# Shaping a nanobody against the ATP-cone domain of NrdR

The target is the ATP-cone domain of NrdR from Salmonella paratyphi B, a transcriptional repressor of ribonucleotide reductase genes. The binder is a 117-residue nanobody.

Target sequence: PRVIKSNDVREPFNEDKLRSGMLRALEKRPVSADDVEMALNHIKSQLRATGEREVPSKMIGNLVMEQLKKLDKVAYIRFASVYRSFEDIKD

Starting nanobody: QLQLVESGGGLVQAGGSMRLSCAASGFPSDALVGWHRQAPGKQRELVAKIGGGRTKYDDSVKGRFTISRDNTKNTVYLQMNSLKVEDTAVYYCAALNEEGYLLFLYWGQGTQVTVSS

Predicted structure:
């Protein structure tokens, strides 16, 4: 599918970008390359299941966060706490 | 390659003004950038943020602080007016960069702001 960035720019979904991001997020964590590939394939399957030709990049980020939670709680908590600290100012 | 450098801190009397700068080398011009502060013995807290077409402020600084951005210099500013002793803290610039569909957080080294009565 095509990915809609927050600035309305469209780009094709990039599997290598996804893999690099997951590997960086899991750097020095006890997660095998095979487990990362399985998580990547699961995300790809979830994107296909939406049936959408275009998806927001935020949706892909959420799918990655779900996989991080399954792969390594420390990495997940780190990213969840980052997002929370930027959201602690009320609208 | 990505670097955040704060400047502009120092000593100021209560009621005074000060402007902090954050040079955001390597970040996109529309990156979400926030100013945080950490007072002695307290946890670091978000003060103001800019990005996503909007600005947001902590209630304790609304009306006194203004966050702004100069895209030609890739620099984010925090104008602090009507300063109070309780504004004394180390102020940190933070920015998010999207890498691999995730948002990664980067921090500057901080600049001290001291407000004397």
């Amino acid at each position: 599918p095509r990915v809609i960035k927050s600035n309305d720019v469209r780009e094709p979904f990039n599997e290598d970008k996804l893999r690099s991001g997951m590997l960086r997020a899991l750097e020095k964590r006890p997660v095998s390359a095979d487990d990362v590939e399985m998580a990547l394939n699961h995300i790809k399957s979830q994107l296909r299941a939406t049936g959408e030709r275009e998806v927001p990049s935020k949706m892909i980020g959420n799918l990655v966060m779900e996989q991080l939670k399954k792969l390594d709680k420390v990495a997940y908590i780190r990213f969840a706490s980052v997002y929370r600290s930027f959201e602690d100012i009320k609208d | 390659q990505l670097q955040l450098v704060e400047s502009g801190g120092g000593l100021v009397q209560a009621g005074g003004s000060m402007r902090l700068s954050c040079a955001a080398s390597g970040f996109p011009s529309d990156a979400l950038v926030g100013w945080h502060r950490q007072a002695p013995g307290k946890q670091r807290e978000l003060v103001a943020k800019i990005g996503g077409g909007r600005t947001k402020y902590d209630d304790s600084v609304k009306g006194r602080f203004t966050i702004s951005r100069d895209n030609t210099k890739n620099t984010v500013y925090l104008q602090m007016n009507s300063l109070k002793v309780e504004d004394t803290a180390v102020y940190y610039c933070a920015a998010l960069n999207e890498e691999g569909y995730l948002l990664f957080l980067y921090w500057g080294q901080g600049t001290q702001v001291t407000v004397s009565s």

Residues are numbered sequentially along each chain, without an antibody numbering scheme. Every binding outcome here comes from evaluating a predicted structure, so neither structures nor outcomes are measured.

The site is largely helical, with strands and loops at its edges. The target offers hydrophobic side chains, including Val64, Phe79, Val82, Tyr83 and Phe86, along with the charged Lys5, Arg24 and Asp91. Of the starting nanobody's three binding loops, CDR3 makes most of the contacts. Each mutant is built from, and compared with, the incumbent, meaning the best design so far.

## 1. Arg54Lys and Phe104Glu

In the Arg54Lys, Phe104Glu mutant, the predicted interaction with the target is weakened. In the incumbent, CDR2's Arg54 forms a salt bridge with target Asp91, and CDR3's Phe104 lies against target Arg24, Ala25 and Phe79. Neither replacement can be placed reliably. A carboxylate may suit that partly hydrophobic patch poorly, but either substitution could be responsible.

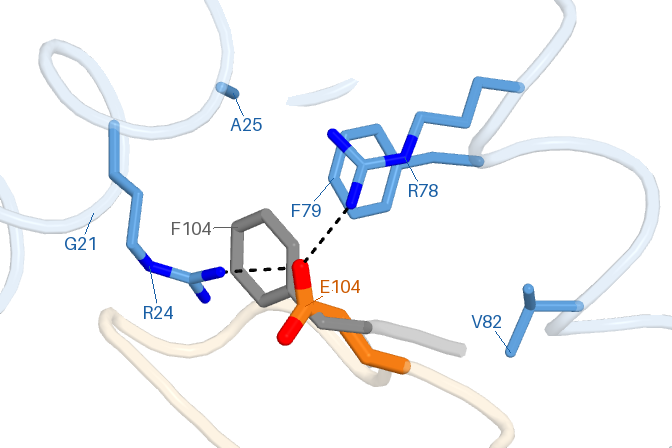
Phe104Glu near target Arg24, Ala25 and Phe79, with the old side chain gray, the new one orange and target residues blue. Only one of the repeated predictions is pictured each time, with dashes for its possible hydrogen bonds; the text follows the consensus of the predictions, so the two can differ.

## 2. Leu102Lys and Leu105Ile

Put simply, Leu102Lys with Leu105Ile is predicted to make this binder stick far less tightly. In CDR3, Leu102 nestles against target Val64, Met65 and Phe79, while Leu105 meets target Val82. Where the new side chains sit is uncertain. Burying a lysine's charge seems the likelier problem, although it is not tested alone.

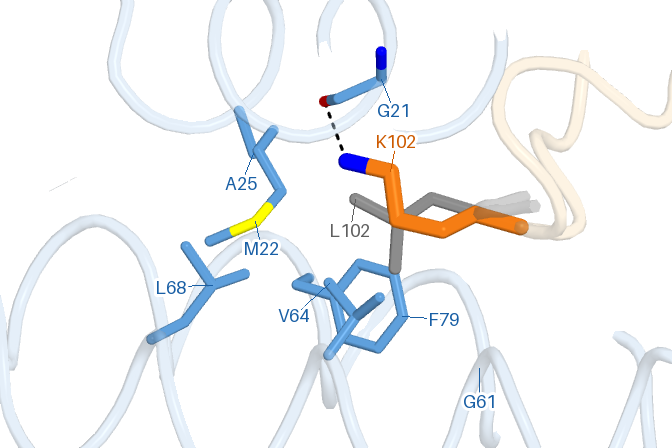
Leu102Lys near target Met22, Val64 and Phe79.

## 3. Tyr57Trp

Predicted affinity for the Tyr57Trp mutant stays about the same. Neither aromatic side chain keeps a stable contact with the target from this CDR2 position, so the larger ring apparently has nothing to add.

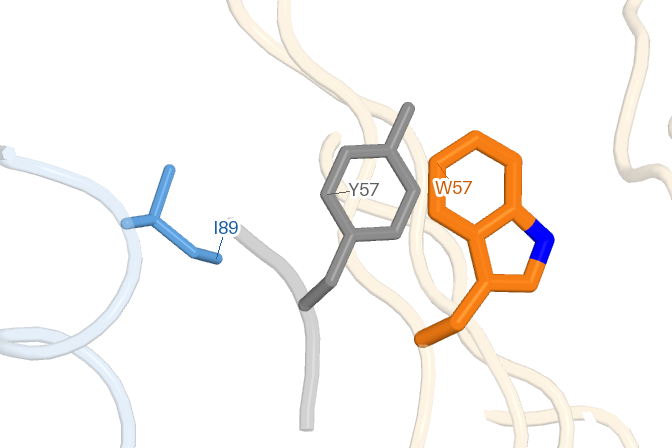
Tyr57Trp, shown with target Ile89.

## 4. Lys56Ala and Leu105Glu

With Lys56Ala and Leu105Glu, the modelled interaction is essentially preserved. CDR2's Lys56 only grazes target Ile89, whereas alanine rests against it. Glu105 keeps the leucine's contact with target Val82, plausibly through its methylene groups.

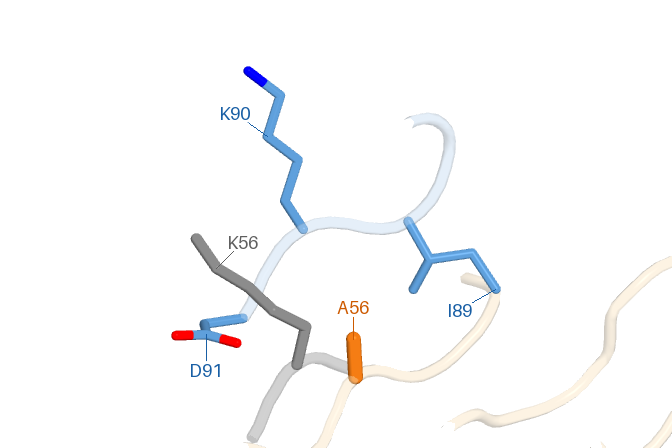
Lys56Ala near target Ile89, Lys90 and Asp91.

## 5. Tyr57Gly and Leu105Phe

Tyr57Gly with Leu105Phe is expected to leave the binder sticking much as before. Position 57 still makes no lasting contact, while Phe105 reaches target Ser85 as well as Val82. Hydrogen bonds appear from binder Glu98 to target Ser6 and from binder Tyr101 to target Glu11, but binder Phe104 leaves target Phe79. These changes may offset one another.

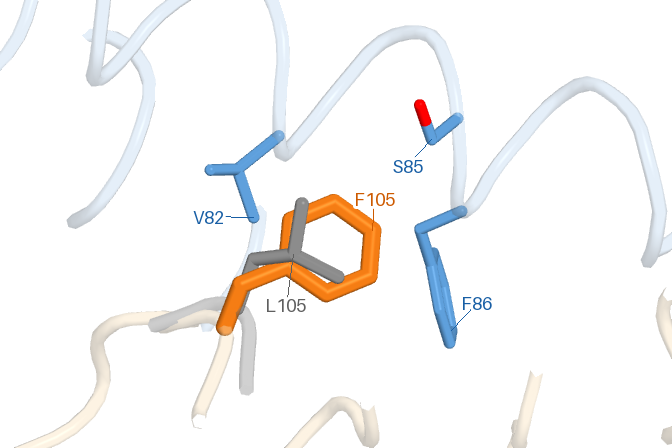
Leu105Phe near target Val82, Ser85 and Phe86.

## 6. Lys56Tyr

Computed affinity for the Lys56Tyr mutant holds roughly level. The lysine's glancing touch on target Ile89 disappears, and binder Leu102 picks up target Tyr83. Position 56 seems to have little to lose here, and the starting design remains the incumbent.

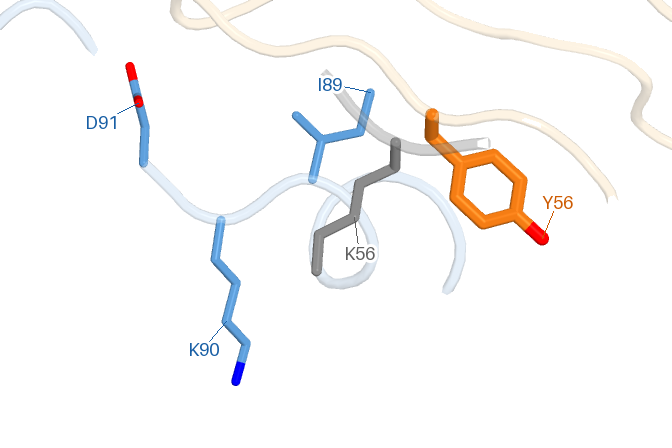
Lys56Tyr, shown with target Ile89, Lys90 and Asp91.

## 7. Leu96Val and Leu105Glu

In the Leu96Val, Leu105Glu mutant, the predicted interaction is strengthened. CDR3's Leu96 leans on target Phe86, whereas the shorter, beta-branched valine meets target Val82, which binder position 105 also continues to touch. Leu105Glu brings no gain alongside Lys56Ala, which points toward the valine without isolating it. Both substitutions pass into the new incumbent.

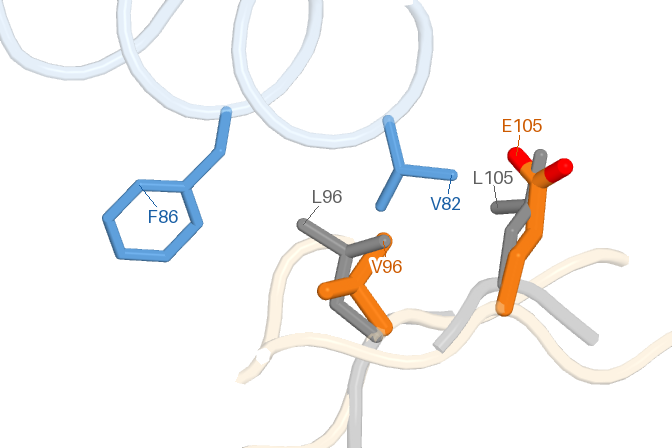
Leu96Val and Leu105Glu near target Val82 and Phe86.

## 8. Glu99Gln and Tyr101Gln

Glu99Gln and Tyr101Gln, both in CDR3, are predicted to leave the binder holding on about as tightly. Position 99 trades a salt bridge with target Arg24 for a hydrogen bond and packing. Tyr101 spreads across target Val3, Phe13, Asn14, Lys17, Leu18 and Ile60. Glutamine retains only Val3 from that set, but hydrogen bonds to target Glu11 and keeps a bond to the Pro12 backbone. Polar contacts may compensate for the missing ring.

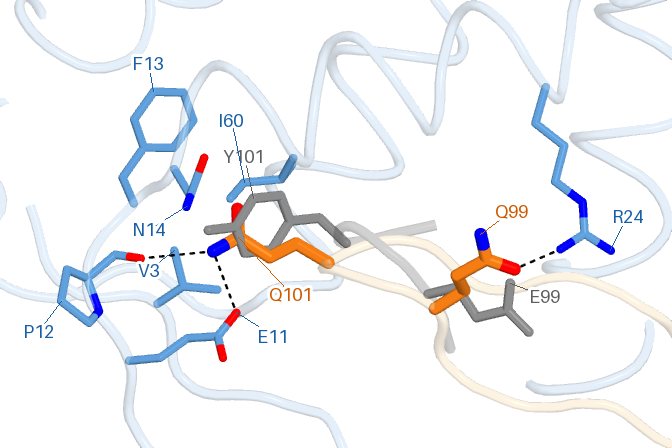
Tyr101Gln and Glu99Gln, shown with target Val3, Glu11, Pro12 and Arg24.

## 9. Arg54Tyr and Val96Ala

Predicted affinity for the Arg54Tyr, Val96Ala mutant goes down. Tyr54 keeps the arginine's contact with target Ile89 but loses its packing and backbone hydrogen bond at target Asp91. Ala96 touches target Phe86 instead of Val82. Binder Lys49 and Lys56 also lose salt bridges to target Asp88, so the cost could lie in either loop.

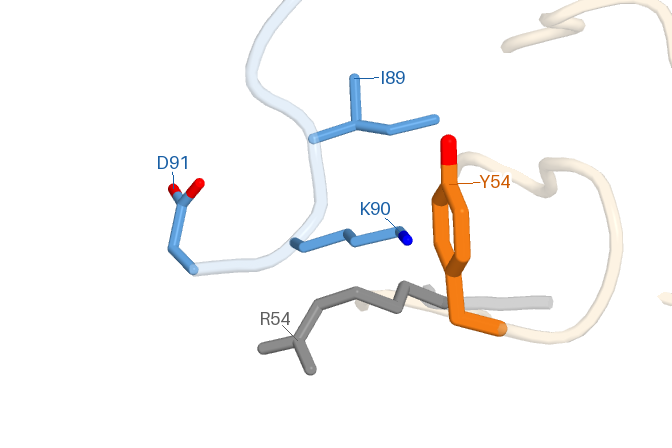
Arg54Tyr near target Ile89, Lys90 and Asp91.

## 10. Lys49Tyr

In the Lys49Tyr mutant, the computed interaction is weakened. This CDR2 lysine hydrogen bonds to the backbone and side chain of target Ser85, pairs with Asp88 and lies against Ile89. Tyrosine preserves only the Ile89 contact. Since the substitution comes alone, the lysine's polar interactions are a reasonable explanation.

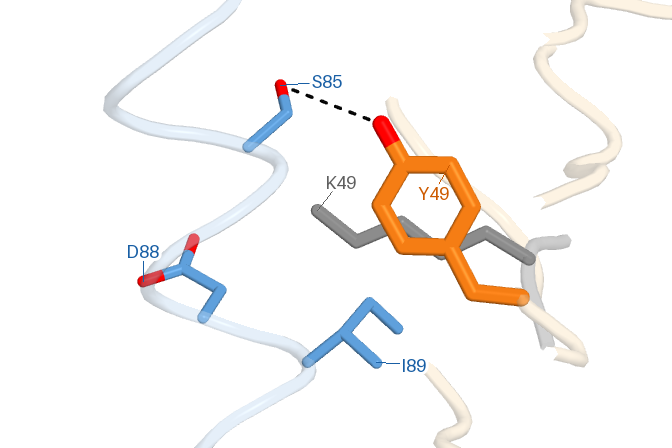
Lys49Tyr near target Ser85, Asp88 and Ile89.

## 11. Gly51Arg

Put simply, Gly51Arg is predicted to make this binder stick far more tightly. The CDR2 glycine scarcely reaches target Ile89. Arginine stretches along target Phe86 and Ile89 and hydrogen bonds to the Phe86 backbone. Its long side chain probably covers hydrophobic surface that glycine leaves open. This mutant becomes the incumbent.

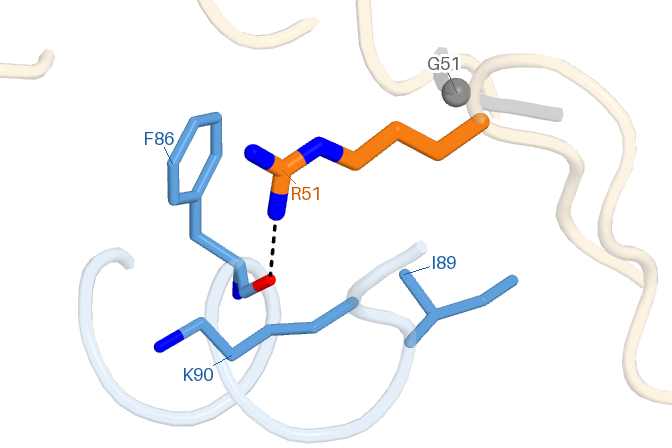
Gly51Arg near target Phe86, Ile89 and Lys90.

## 12. Gly52Lys

Modelled affinity for the Gly52Lys mutant is about unchanged. Neither residue engages the target consistently from this CDR2 position. Binder Lys56 gains contact with target Asp88, while binder Arg51 loses its hydrogen bond to target Phe86, suggesting that the arginine's benefit does not rest on that bond alone.

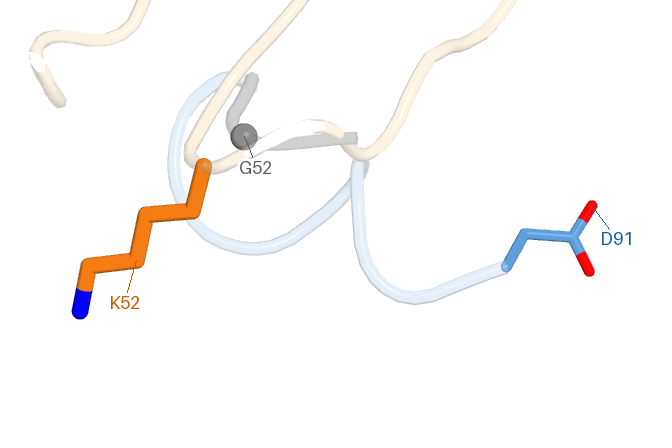
Gly52Lys, shown with target Asp91.

## 13. Gly53Arg and Tyr106Glu

With Gly53Arg and Tyr106Glu, the predicted interaction is more or less preserved. Unlike the glycine, Arg53 bonds to target Asp91, though through its own backbone. In CDR3, Glu106 replaces the tyrosine's hydrogen bond and packing at target Arg24 with a salt bridge. At an exposed edge, a charge pair may only repay the cost of shedding water.

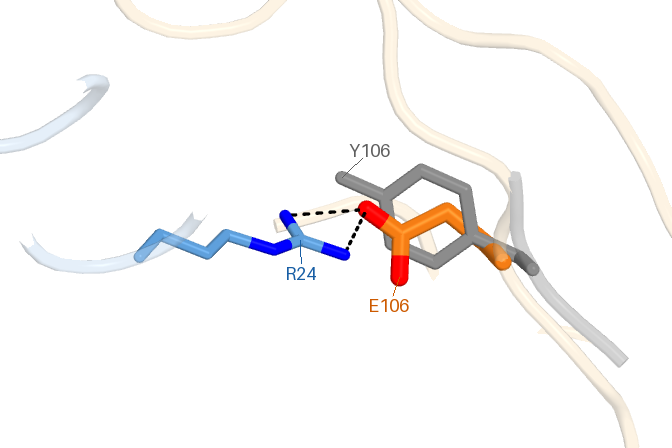
Tyr106Glu beside target Arg24.

## 14. Tyr101Leu

Tyr101Leu is expected to leave the binder sticking about as before. Leucine gives up the tyrosine's hydrogen bonds to target Glu11, Pro12 and Asn14 but fits against Val3, Phe13, Lys17 and Leu18. The backbone of binder Gly100 also bonds to target Lys5. As with glutamine here, a residue rich in contacts appears replaceable.

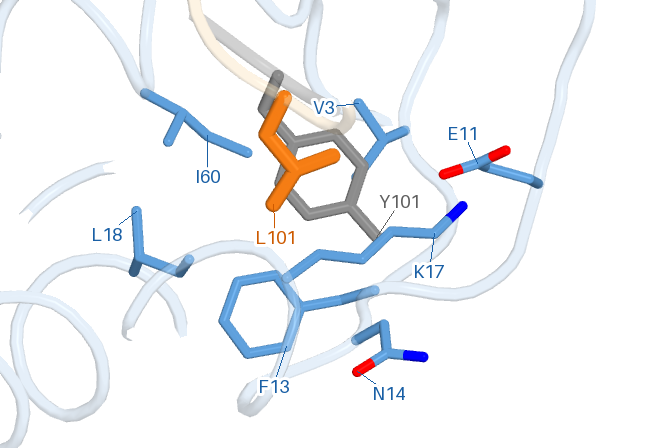
Tyr101Leu near target Val3, Phe13, Lys17 and Leu18.

## 15. Leu103Met

Predicted affinity for the Leu103Met mutant drops sharply. CDR3's Leu103 sits against target Tyr83 and Phe86, and its backbone hydrogen bonds to Tyr83. Methionine keeps only Phe86, and binder Glu98 loses contacts with target Lys5 and Ser6. Both side chains are hydrophobic, so leucine's branched shape may be what seats the loop.

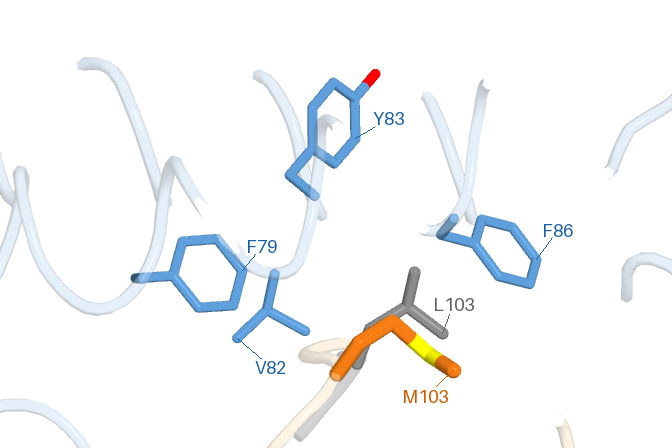
Leu103Met near target Phe79, Tyr83 and Phe86.

## 16. Val33Leu and Val96Ile

In the Val33Leu, Val96Ile mutant, the modelled interaction is strengthened. Isoleucine extends the valine's contact with target Val82 to Ser85 and Phe86, although binder Lys49 loses its salt bridge to target Asp88. Fuller packing is a plausible cause. CDR1 position 33 has no stable target contact before or after, but could act indirectly. Both substitutions enter the incumbent.

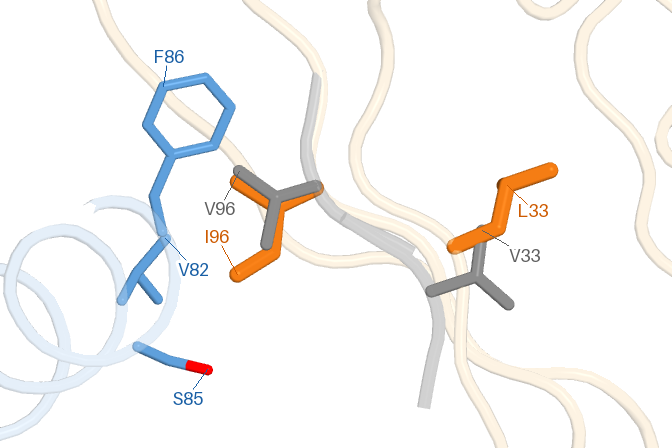
Val96Ile and Val33Leu, shown with target Val82, Ser85 and Phe86.

## 17. Ala31Ser and Ile96Leu

Ala31Ser with Ile96Leu is predicted to loosen the binder's hold greatly. CDR1 position 31 makes no lasting contact either way. Leu96 retains target Val82 and Phe86 but loses Ser85, and binder Glu98 loses some of its hold on target Lys5 and Ser6. Other contacts form, including a salt bridge from binder Glu99 to target Arg24, so the contacts do not fully explain so large a drop.

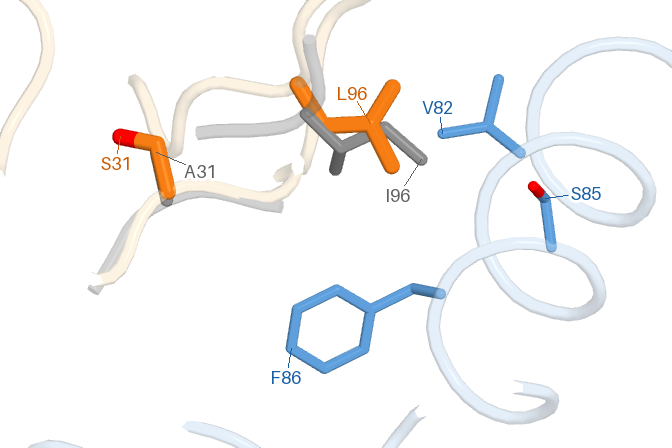
Ile96Leu and Ala31Ser, shown with target Val82, Ser85 and Phe86.

## 18. Ile96Leu and Phe104Gln

Computed affinity for the Ile96Leu, Phe104Gln mutant goes down. This time leucine touches the same target residues as isoleucine. Gln104 gives up the ring's packing against target Gly21 and Ala25, and hydrogen bonds to the Gly21 backbone and Arg24. Binder Tyr106 loses its own bond to that arginine. Both mutants carrying Ile96Leu fare worse, hinting that the branch point matters, though neither isolates it.

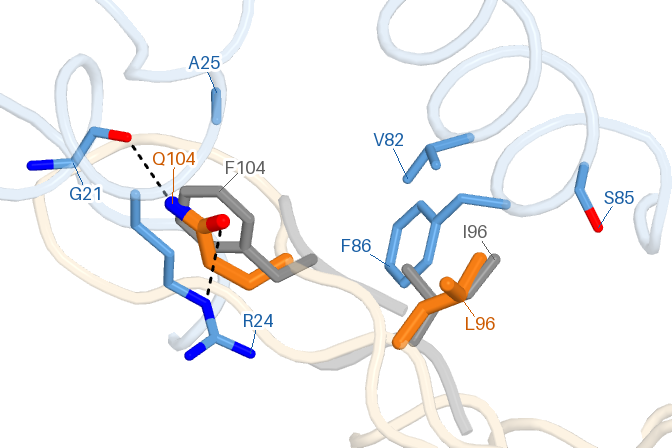
Phe104Gln and Ile96Leu, shown with target Gly21, Arg24, Val82 and Phe86.

## 19. Asp30Leu and Leu103Glu

In the Asp30Leu, Leu103Glu mutant, the predicted interaction is greatly weakened. CDR1's Leu30 settles against target Asn7, which the aspartate only brushes. Glu103 still touches target Tyr83 but loses the backbone hydrogen bond and the Phe86 contact. The binder shifts: its His36 and Leu46 meet target Phe86, its Arg51 leaves that ring, and its Lys49 stops bonding to target Ser85. As with methionine, losing the fit of Leu103 is a likely cause, though Asp30Leu may contribute.

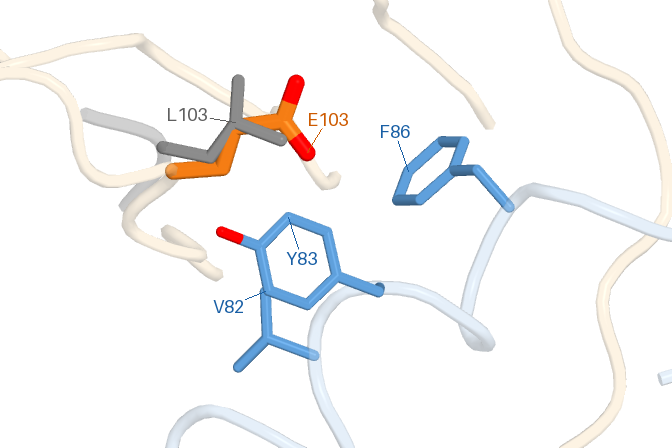
Leu103Glu near target Val82, Tyr83 and Phe86.

## What this target wants from a binder

The best design is mutant 16, which differs from the start by Val33Leu, Gly51Arg, Leu96Ile and Leu105Glu. Its predicted binding is far better than the starting design's, and its interface is modelled with confidence.

Final nanobody: QLQLVESGGGLVQAGGSMRLSCAASGFPSDALLGWHRQAPGKQRELVAKIRGGRTKYDDSVKGRFTISRDNTKNTVYLQMNSLKVEDTAVYYCAAINEEGYLLFEYWGQGTQVTVSS

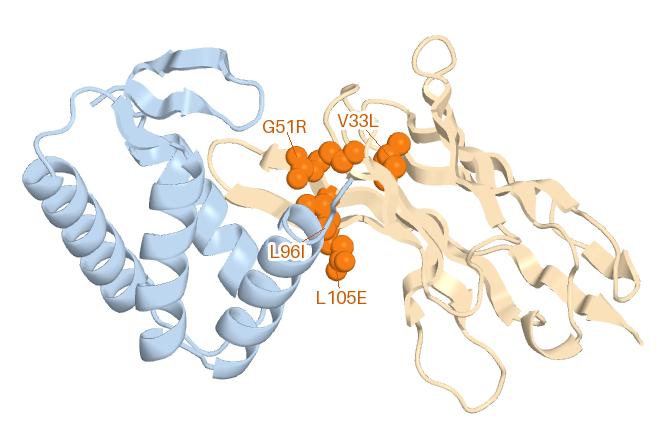
The whole final complex, with the target pale blue, the binder pale orange and side chains that differ from the start as orange spheres.

The predictions favor a close fit along the target stretch from Val82 to Ile89. Single substitutions give the firmest evidence, supporting binder Leu103 against target Tyr83 and Phe86, binder Arg51 across target Phe86 and Ile89, and binder Lys49 as a hydrogen bond donor to target Ser85.

Paired substitutions suggest a beta-branched residue at binder position 96, with isoleucine alongside Leu33 faring best. More tentatively, they support keeping the binder's hydrophobic Leu102 and Phe104, and its Arg54. Binder positions 52, 53, 56, 57, 99, 101, 105 and 106 each accept some change with little predicted effect.

The predictions argue against tyrosine at binder position 49 and, less certainly, against leucine at 96 or charges at 102 through 104. At 103, even hydrophobic methionine is disfavored, so this surface appears to ask for a particular shape as well as suitable chemistry.